Biochemist: The target is a DUF4406 domain-containing protein, or possibly one domain of it, and the binder is a nanobody.

Target sequence: MKKLFISQQMRGRTNDEILTERRQAVQDVQRMIGEEVEPLNTFFTDYDGKPLEFLGKSIMMMAQADVVYFCKGWEDARGCRVERSAAENYDVKMVVSA

Starting nanobody: QVQLVESGGGLVQAGGSLRLSCAASGYTSSIGIMGWFRQAPGKEREGVAAMNLVRGLTLYADSVKGRFTISRDKGKNTVYLQMDSLKPEDTATYYCAAVTGDAPWSEANQWGQGTQVTVSS

Modelled complex:
């Protein structure tokens, strides 16, 4: 089973909105790559730590991924933009929302 | 049934560009994903670029990322492959392909006849 990293905007959104978007991302990626995927658990950030520390944890999770998905609206989130740059510069396979 | 017709192949110098077109006709409302495969002589067919027409998602082979761009005409059943910075290794027959229904891209079941792209050094 392939590992999927999902990059999505969190600010200003409910848990249901985030989880619904994650479920859709899994379906979309599976259809595009033709293999079952398991999303890496990046949703429940349980620390009030600094944003940069959280971003560092996200990038460590991305290093385990076989494919990365950038949800619609990723351009508006600073963390997603950094994650996108990392994926592009380290040649991680991506499914990209237009 | 769906018919796919490719055009735009040809001979080009290394570093040059080509734009392939694929027009779909017939029962086109059933098409969920369209894209391109290629096959060089003596090699297995490989996926090049795909677009999920419903969700607006794209996927590229690593070997073409940053050089090739898949796009579509809004409101039409035509997809394009813009191929820039072409290399001799890109020489192949390029096939338009489509997936009908909810099937994944790996199960593409509609195929064009192919168009030859030759990149000279």
């Amino acid at each position: 089973m392939k590992k999927l990293f999902i990059s999505q905007q969190m600010r200003g959104r409910t848990n249901d909105e985030i989880l619904t978007e994650r479920r859709q991302a899994v379906q979309d990626v599976q259809r595009m790559i033709g293999e079952e995927v398991e999303p890496l658990n990046t949703f429940f950030t349980d620390y009030d730590g600094k944003p940069l520390e959280f971003l560092g944890k996200s990038i460590m999770m991305m290093a385990q991924a076989d494919v990365v998905y950038f949800c619609k609206g990723w351009e508006d989130a600073r963390g997603c933009r950094v994650e996108r740059s990392a994926a592009e510069n380290y040649d991680v396979k991506m499914v990209v929302s237009a | 049934q769906v018919q796919l017709v490719e055009s735009g192949g040809g001979l080009v110098q290394a570093g040059g560009s080509l734009r392939l077109s694929c027009a779909a006709s017939g029962y086109t409302s059933s098409i969920g994903i369209m894209g391109w495969f290629r096959q060089a002589p003596g090699k297995e067919r490989e996926g090049v670029a795909a677009m999920n027409l419903v969700r607006g998602l794209t996927l590229y082979a690593d070997s073409v990322k940053g050089r090739f761009t898949i796009s579509r005409d809004k409101g039409k059943n035509t997809v394009y492959l813009q191929m820039d910075s072409l290399k001799p290794e890109d020489t192949a027959t390029y096939y338009c392909a489509a997936v009908t229904g909810d099937a994944p891209w790996s199960e593409a079941n509609q195929w064009g006849q192919g168009t030859q792209v030759t990149v000279s050094s």

Where is the site?

Structural biologist: It spans a target helix, including Q24, D28, R31 and M32, and the chain's tail, roughly D91 to A98. The nanobody's CDR2 reaches both, while CDR1 and CDR3 meet the helix. Numbering is sequential along each chain, with no antibody scheme. All structures, and all verdicts on whether binding rises, falls or holds, are computed rather than measured.

Biochemist: What happens with the nanobody mutations N52→D, R55→S and W105→N?

Structural biologist: Together they are predicted to weaken binding. N52 and W105 originally rest against target M32, and R55 forms a salt bridge with target D28. The mutant has no reliable pose. Losing both a charge pair and a large aromatic could be costly, but no single mutation can be blamed.

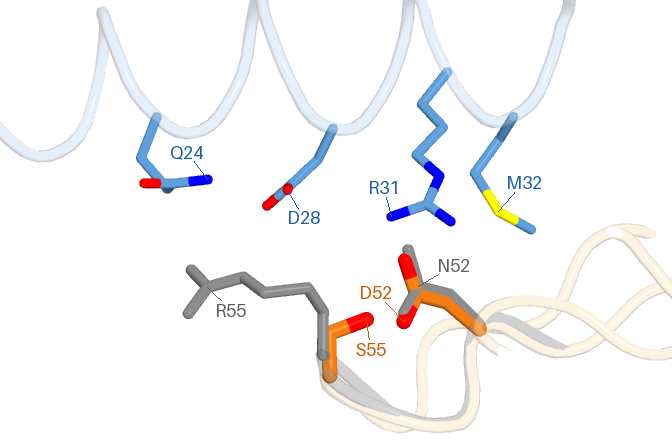
R55→S and N52→D overlaid on the earlier pose near target Q24, D28, R31 and M32, with old side chains gray, new ones orange and target residues blue. Throughout, dashed lines are the polar contacts of just the one model drawn; the text goes by what most predictions agree on, which may be fewer bonds.

Biochemist: And G101→A with D102→L, in CDR3?

Structural biologist: This pair is predicted to weaken binding. In the starting design, G101 hydrogen-bonds through its backbone to target R31, and D102 pairs with that arginine's charge. Leucine cannot make that pairing, and alanine restricts the backbone, but the mutant's placement is too uncertain to show whether either matters.

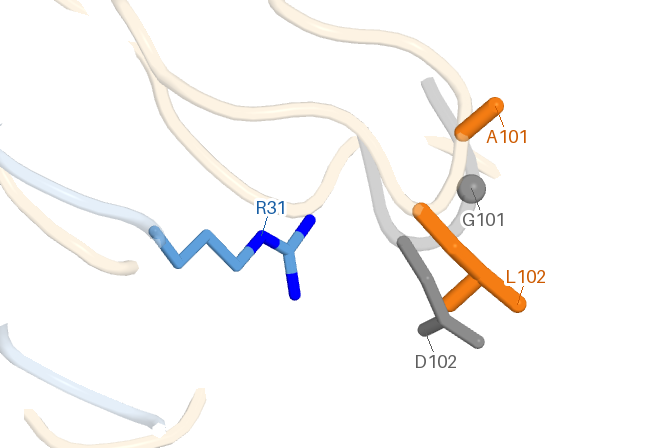
D102→L and G101→A overlaid on the earlier pose beside target R31.

Biochemist: What about I33→S, D102→V and W105→N?

Structural biologist: Weaker binding is predicted. All of these nanobody positions originally touch target R31, and W105 also covers target M32. No dependable pose emerges. Small polar replacements for I33 and W105 probably strip away useful nonpolar surface, though the effects cannot be separated.

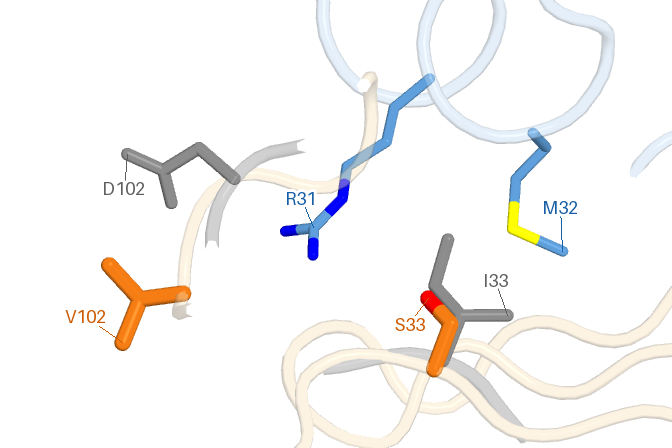
D102→V and I33→S superimposed on the earlier pose near target R31 and M32.

Biochemist: How does the mutant with G32→A, L57→I and G101→K fare?

Structural biologist: It is predicted to weaken binding. Nanobody G32 only grazes target R31, G101 hydrogen-bonds to it, and L57 lies against target D28, Y69, V95 and S97. The mutant cannot be placed with confidence, so the cause stays open.

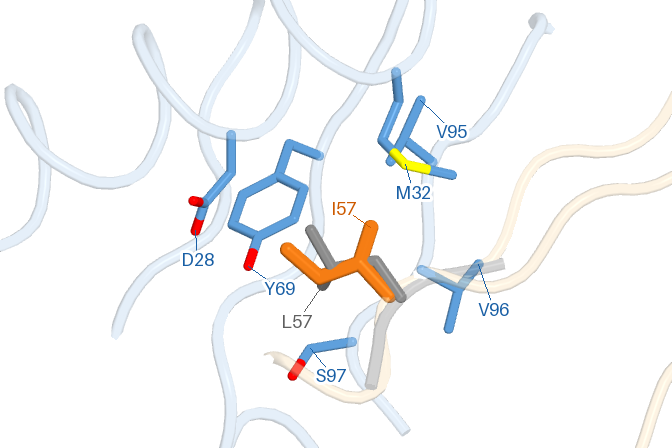
L57→I with target D28, M32, Y69 and V95 to S97.

Biochemist: What does A103→K do by itself?

Structural biologist: Predicted binding is essentially unchanged. Lysine keeps the hydrogen bond that alanine makes to target R31, because it comes from the nanobody's backbone. The longer side chain finds no partner, and the starting design remains the best design so far.

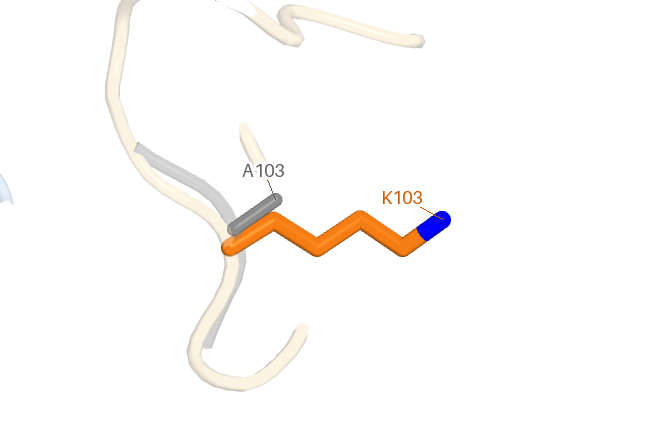
A103→K, with no target residue near enough to be drawn.

Biochemist: And D102→R?

Structural biologist: It is predicted to leave binding about the same. The salt bridge to target R31 gives way to a glancing contact, and nanobody W105 loses its packing against target M32. Since even a charge reversal is tolerated, that bridge probably contributes little.

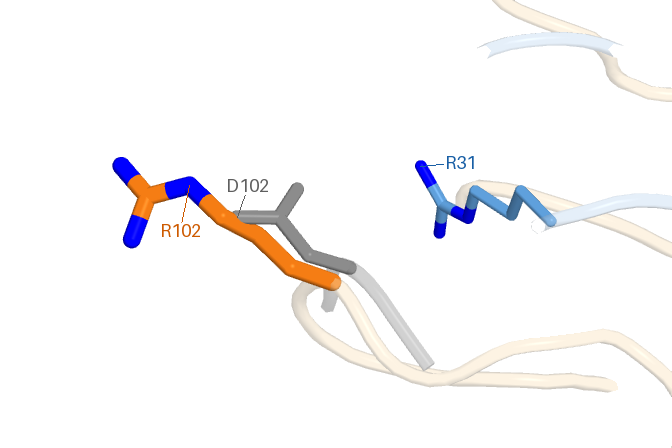
D102→R beside target R31.

Biochemist: What about G101→R?

Structural biologist: Again, little change in binding is predicted. The backbone hydrogen bond to target R31 survives, although nanobody L57 slips away from target S97. Position 101 apparently does not require glycine. None of the mutations is carried forward at this point.

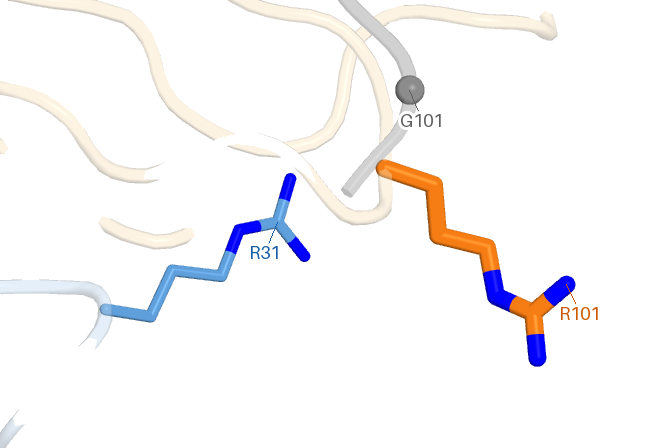
G101→R next to target R31.

Biochemist: What comes of A50→P with L57→I, in CDR2?

Structural biologist: They are predicted to strengthen binding greatly. Proline presses against target M32, which alanine only brushed. Isoleucine also reaches M32, keeping target D28, Y69 and V95 while giving up S97. Nanobody N52 leaves M32, but T58 gains contact with target A98, and L59 with target M94 and V95.

The likely benefit is a snugger nonpolar enclosure for the methionine and a closer fit along the tail. The pair shares the credit, and this mutant becomes the best design so far.

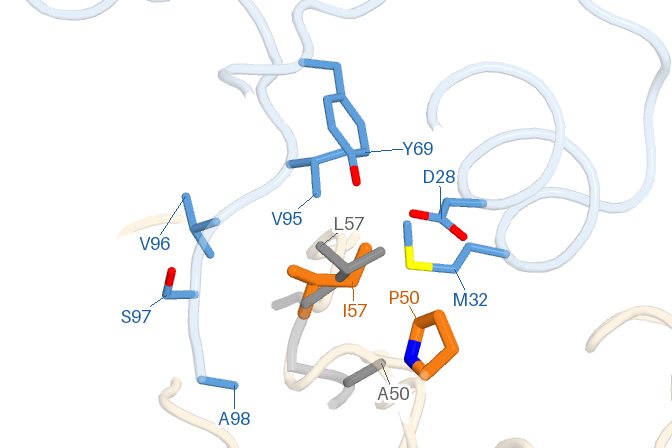
L57→I and A50→P with target D28, M32, Y69 and V95 to A98.

Biochemist: On that background, what does N52→D do alone?

Structural biologist: It is predicted to weaken binding. Asparagine only skims target D28 and R31, whereas aspartate forms a salt bridge with R31. However, nanobody G101 and A103 lose their backbone hydrogen bonds to that arginine. The new bridge may compete with CDR3 for R31, so the mutation is set aside.

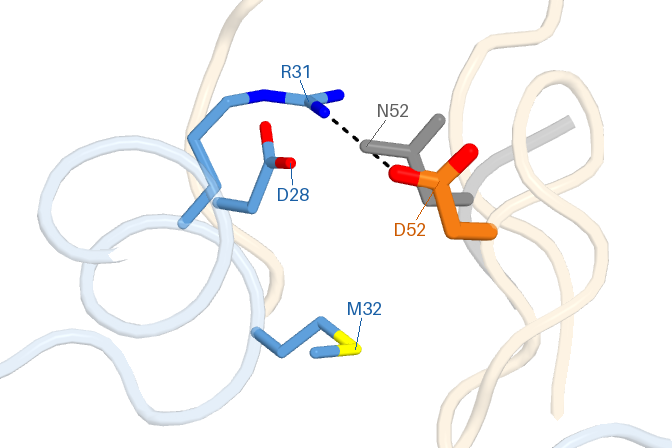
N52→D near target D28, R31 and M32.

Biochemist: And R55→Y with V99→Y?

Structural biologist: A large weakening of binding is predicted. Nanobody R55 lies along target Q24 and D28 and pairs with the aspartate's charge, while V99 hardly reaches target R31. The mutant has no trustworthy pose. Tyrosine cannot replace the salt bridge, and a ring at 99 might crowd the loop, so either could be responsible.

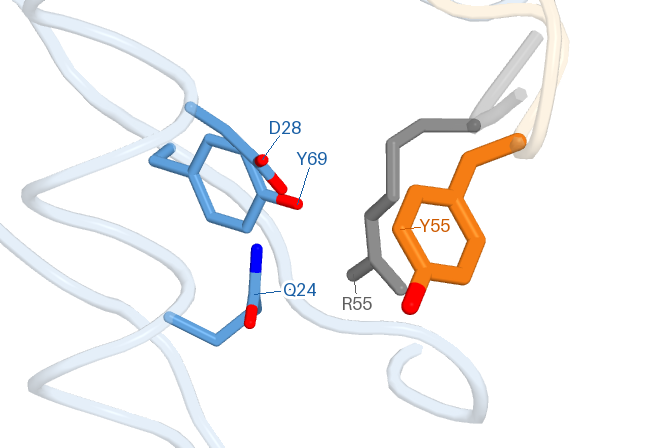
R55→Y with target Q24, D28 and Y69.

Biochemist: What about I33→F, in the nanobody's CDR1?

Structural biologist: This mutation is predicted to strengthen binding substantially. Isoleucine touches target R31, whereas phenylalanine spans both R31 and M32. A flat ring is well suited to lying against arginine and methionine side chains. That seems to outweigh the loss of nanobody I57's contact with target Y69 and of G101's hydrogen bond to R31. F33 joins P50 and I57 in the best design so far.

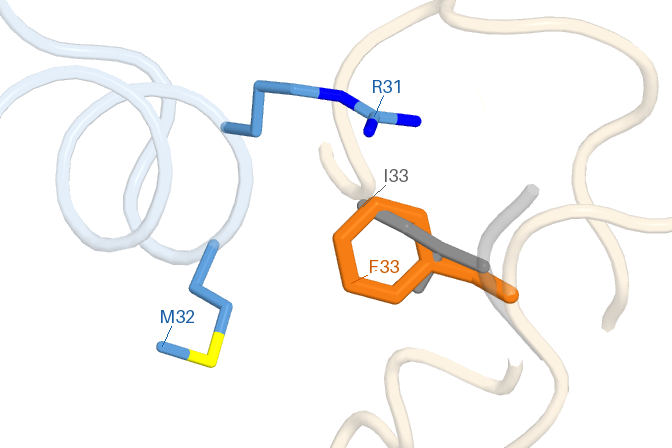
I33→F against target R31 and M32.

Biochemist: How do I57→V and S106→N fare?

Structural biologist: They are predicted to weaken binding sharply. Valine keeps target M32 and V95 and picks up V96, but loses D28. Position 106 grazes target G34 both before and after. Nanobody P50 comes off M32, and K65 loses its hydrogen bond to target D91's backbone.

Nanobody Y60 and G101 gain backbone hydrogen bonds to target K93 and R31, respectively, evidently without compensating. Valine may underfill the space between helix and tail, though its effect is not isolated.

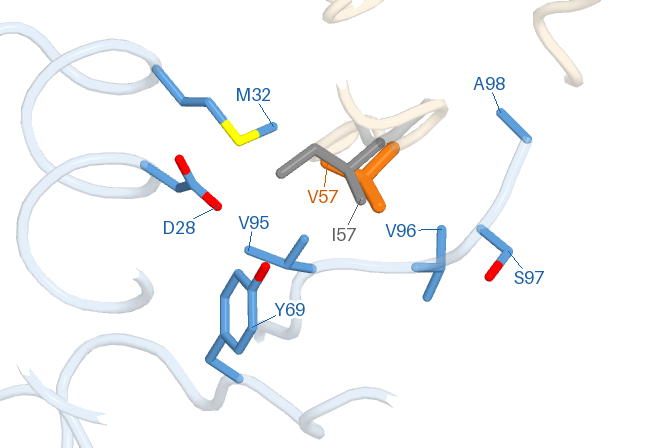
I57→V with target D28, M32, Y69 and V95 to A98.

Biochemist: What happens with N52→D, A103→I and S106→T together?

Structural biologist: The combination is predicted to strengthen binding. Threonine packs against target I33 and G34, where serine only brushed G34, and nanobody P104 also gains G34. I103 gives up the backbone hydrogen bond to target R31 and makes no lasting contact. D52 forms a salt bridge with R31, although it sits near the like charge of target D28, and nanobody R55 is now near R31's positive charge.

N52→D alone was unfavorable on the earlier background, so its value may depend on its neighbors. Better packing at the helix end is another possible explanation. All three mutations enter the best design so far.

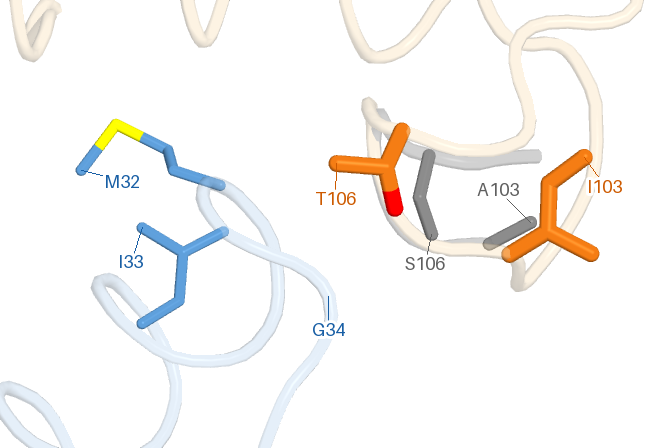
S106→T and A103→I near target M32, I33 and G34.

Biochemist: And P104→Q with T106→K?

Structural biologist: Binding is predicted to weaken considerably. Glutamine keeps proline's contact with target R31 but loses G34. Lysine touches G34 and hydrogen-bonds to its backbone, but lacks threonine's contact with target I33. Trading compact residues for long, flexible ones probably loosens CDR3 against the helix end.

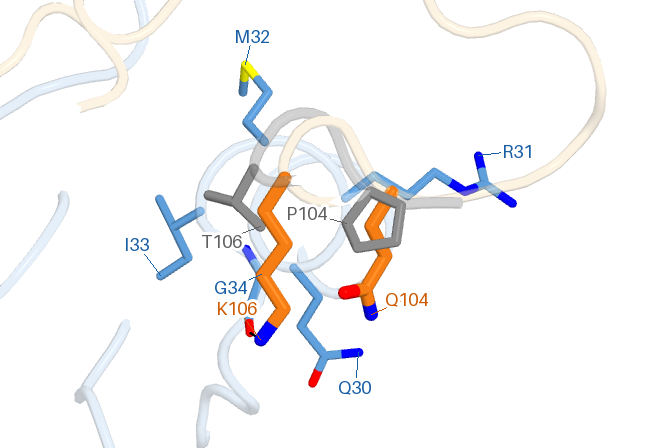
P104→Q and T106→K beside target Q30 to G34.

Biochemist: What about G56→L, I57→H and W105→T?

Structural biologist: These are predicted to weaken binding severely. In the best design so far, G56 and W105 make backbone-to-backbone hydrogen bonds with target A98 and R31, respectively, while I57 and W105 flank target M32. No credible pose is found for the mutant. Leucine might distort the CDR2 turn, and the other replacements offer the methionine less nonpolar cover.

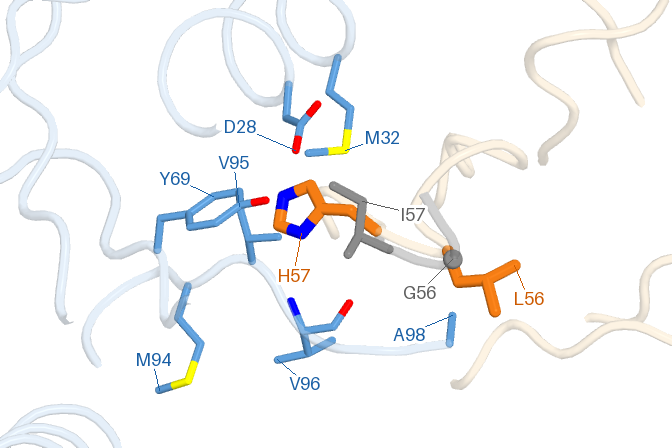
I57→H and G56→L overlaid on the earlier pose near target D28, M32, Y69, V95 and A98.

Biochemist: How about D52→Y with P104→R?

Structural biologist: The prediction is much weaker binding. Tyrosine trades the salt bridge with target R31 for a hydrogen bond and leans on target D28. Arginine keeps proline's contacts with R31 and G34 and adds a hydrogen bond to the G34 backbone. Nanobody R55 gains a hydrogen bond to target Q24, I57 regains target Y69, and the like-charge encounters ease.

However, nanobody L59 loses target M32 and T106 loses target I33. Those losses, the missing bridge or the loss of proline's rigidity may outweigh the gains, but the contacts do not settle it.

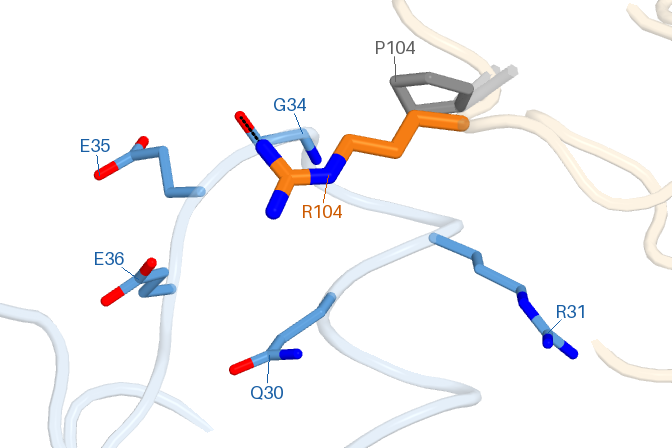
P104→R near target Q30, R31, G34, E35 and E36.

Biochemist: What does F33→G do?

Structural biologist: It is predicted to weaken binding greatly. The ring's contacts with target R31 and M32 vanish, and glycine makes no steady contact of its own. Nanobody P104 also loses target R31 and G34, and T106 loses target I33. This suggests that F33 both covers the helix and helps position CDR3.

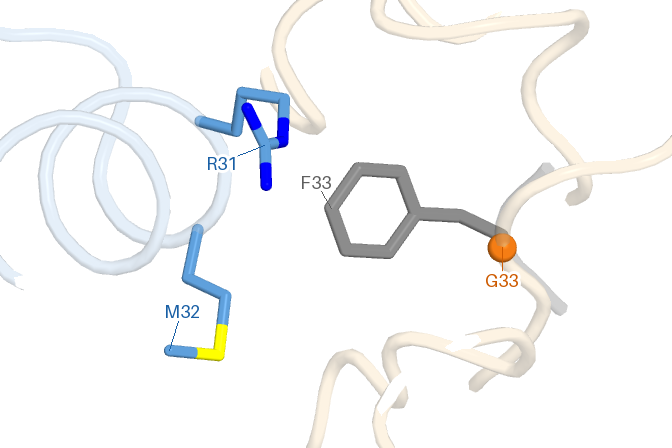
F33→G beside target R31 and M32.

Biochemist: Which design comes out best overall?

Structural biologist: The one carrying I33→F, A50→P, N52→D, L57→I, A103→I and S106→T. It is predicted to bind far more strongly than the starting nanobody, and its interface is modelled with confidence.

Final nanobody: QVQLVESGGGLVQAGGSLRLSCAASGYTSSIGFMGWFRQAPGKEREGVAPMDLVRGITLYADSVKGRFTISRDKGKNTVYLQMDSLKPEDTATYYCAAVTGDIPWTEANQWGQGTQVTVSS

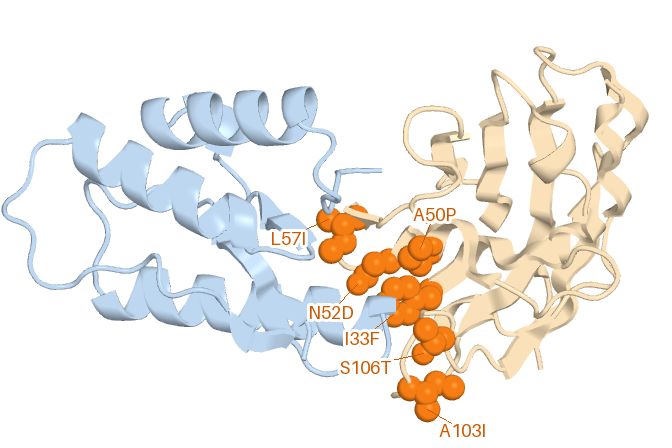
The whole final complex, with the target pale blue, the nanobody pale orange and side chains that differ from the start as orange spheres.

Biochemist: So what does this target want from a binder?

Structural biologist: The predictions favor nonpolar cover over target M32, supplied by nanobody F33, P50, I57, L59 and W105. The clearest single case is an aromatic ring at 33, spanning target R31 and M32. At the helix end, they favor compact residues, with nanobody P104 and T106 against target G34 and T106 also against target I33.

Along the tail, the favored design keeps the backbones of nanobody G56 and T58 hydrogen-bonded to target A98 and V96, with hydrophobic L59 against target V67 and K93 to V95. It also pairs nanobody R55 with target D28, and framework D62 with target K93, though neither pairing is tested alone. An aspartate at 52 facing target R31 appears to depend on context, while nanobody positions 101 to 103 each tolerate a positive charge in the starting design without gain.

The predictions argue against removing the ring at 33. Less certainly, since these mutations come in groups, they disfavor shrinking I57 or W105, replacing R55, putting long polar side chains at 104 and 106, and giving up close packing for extra hydrogen bonds.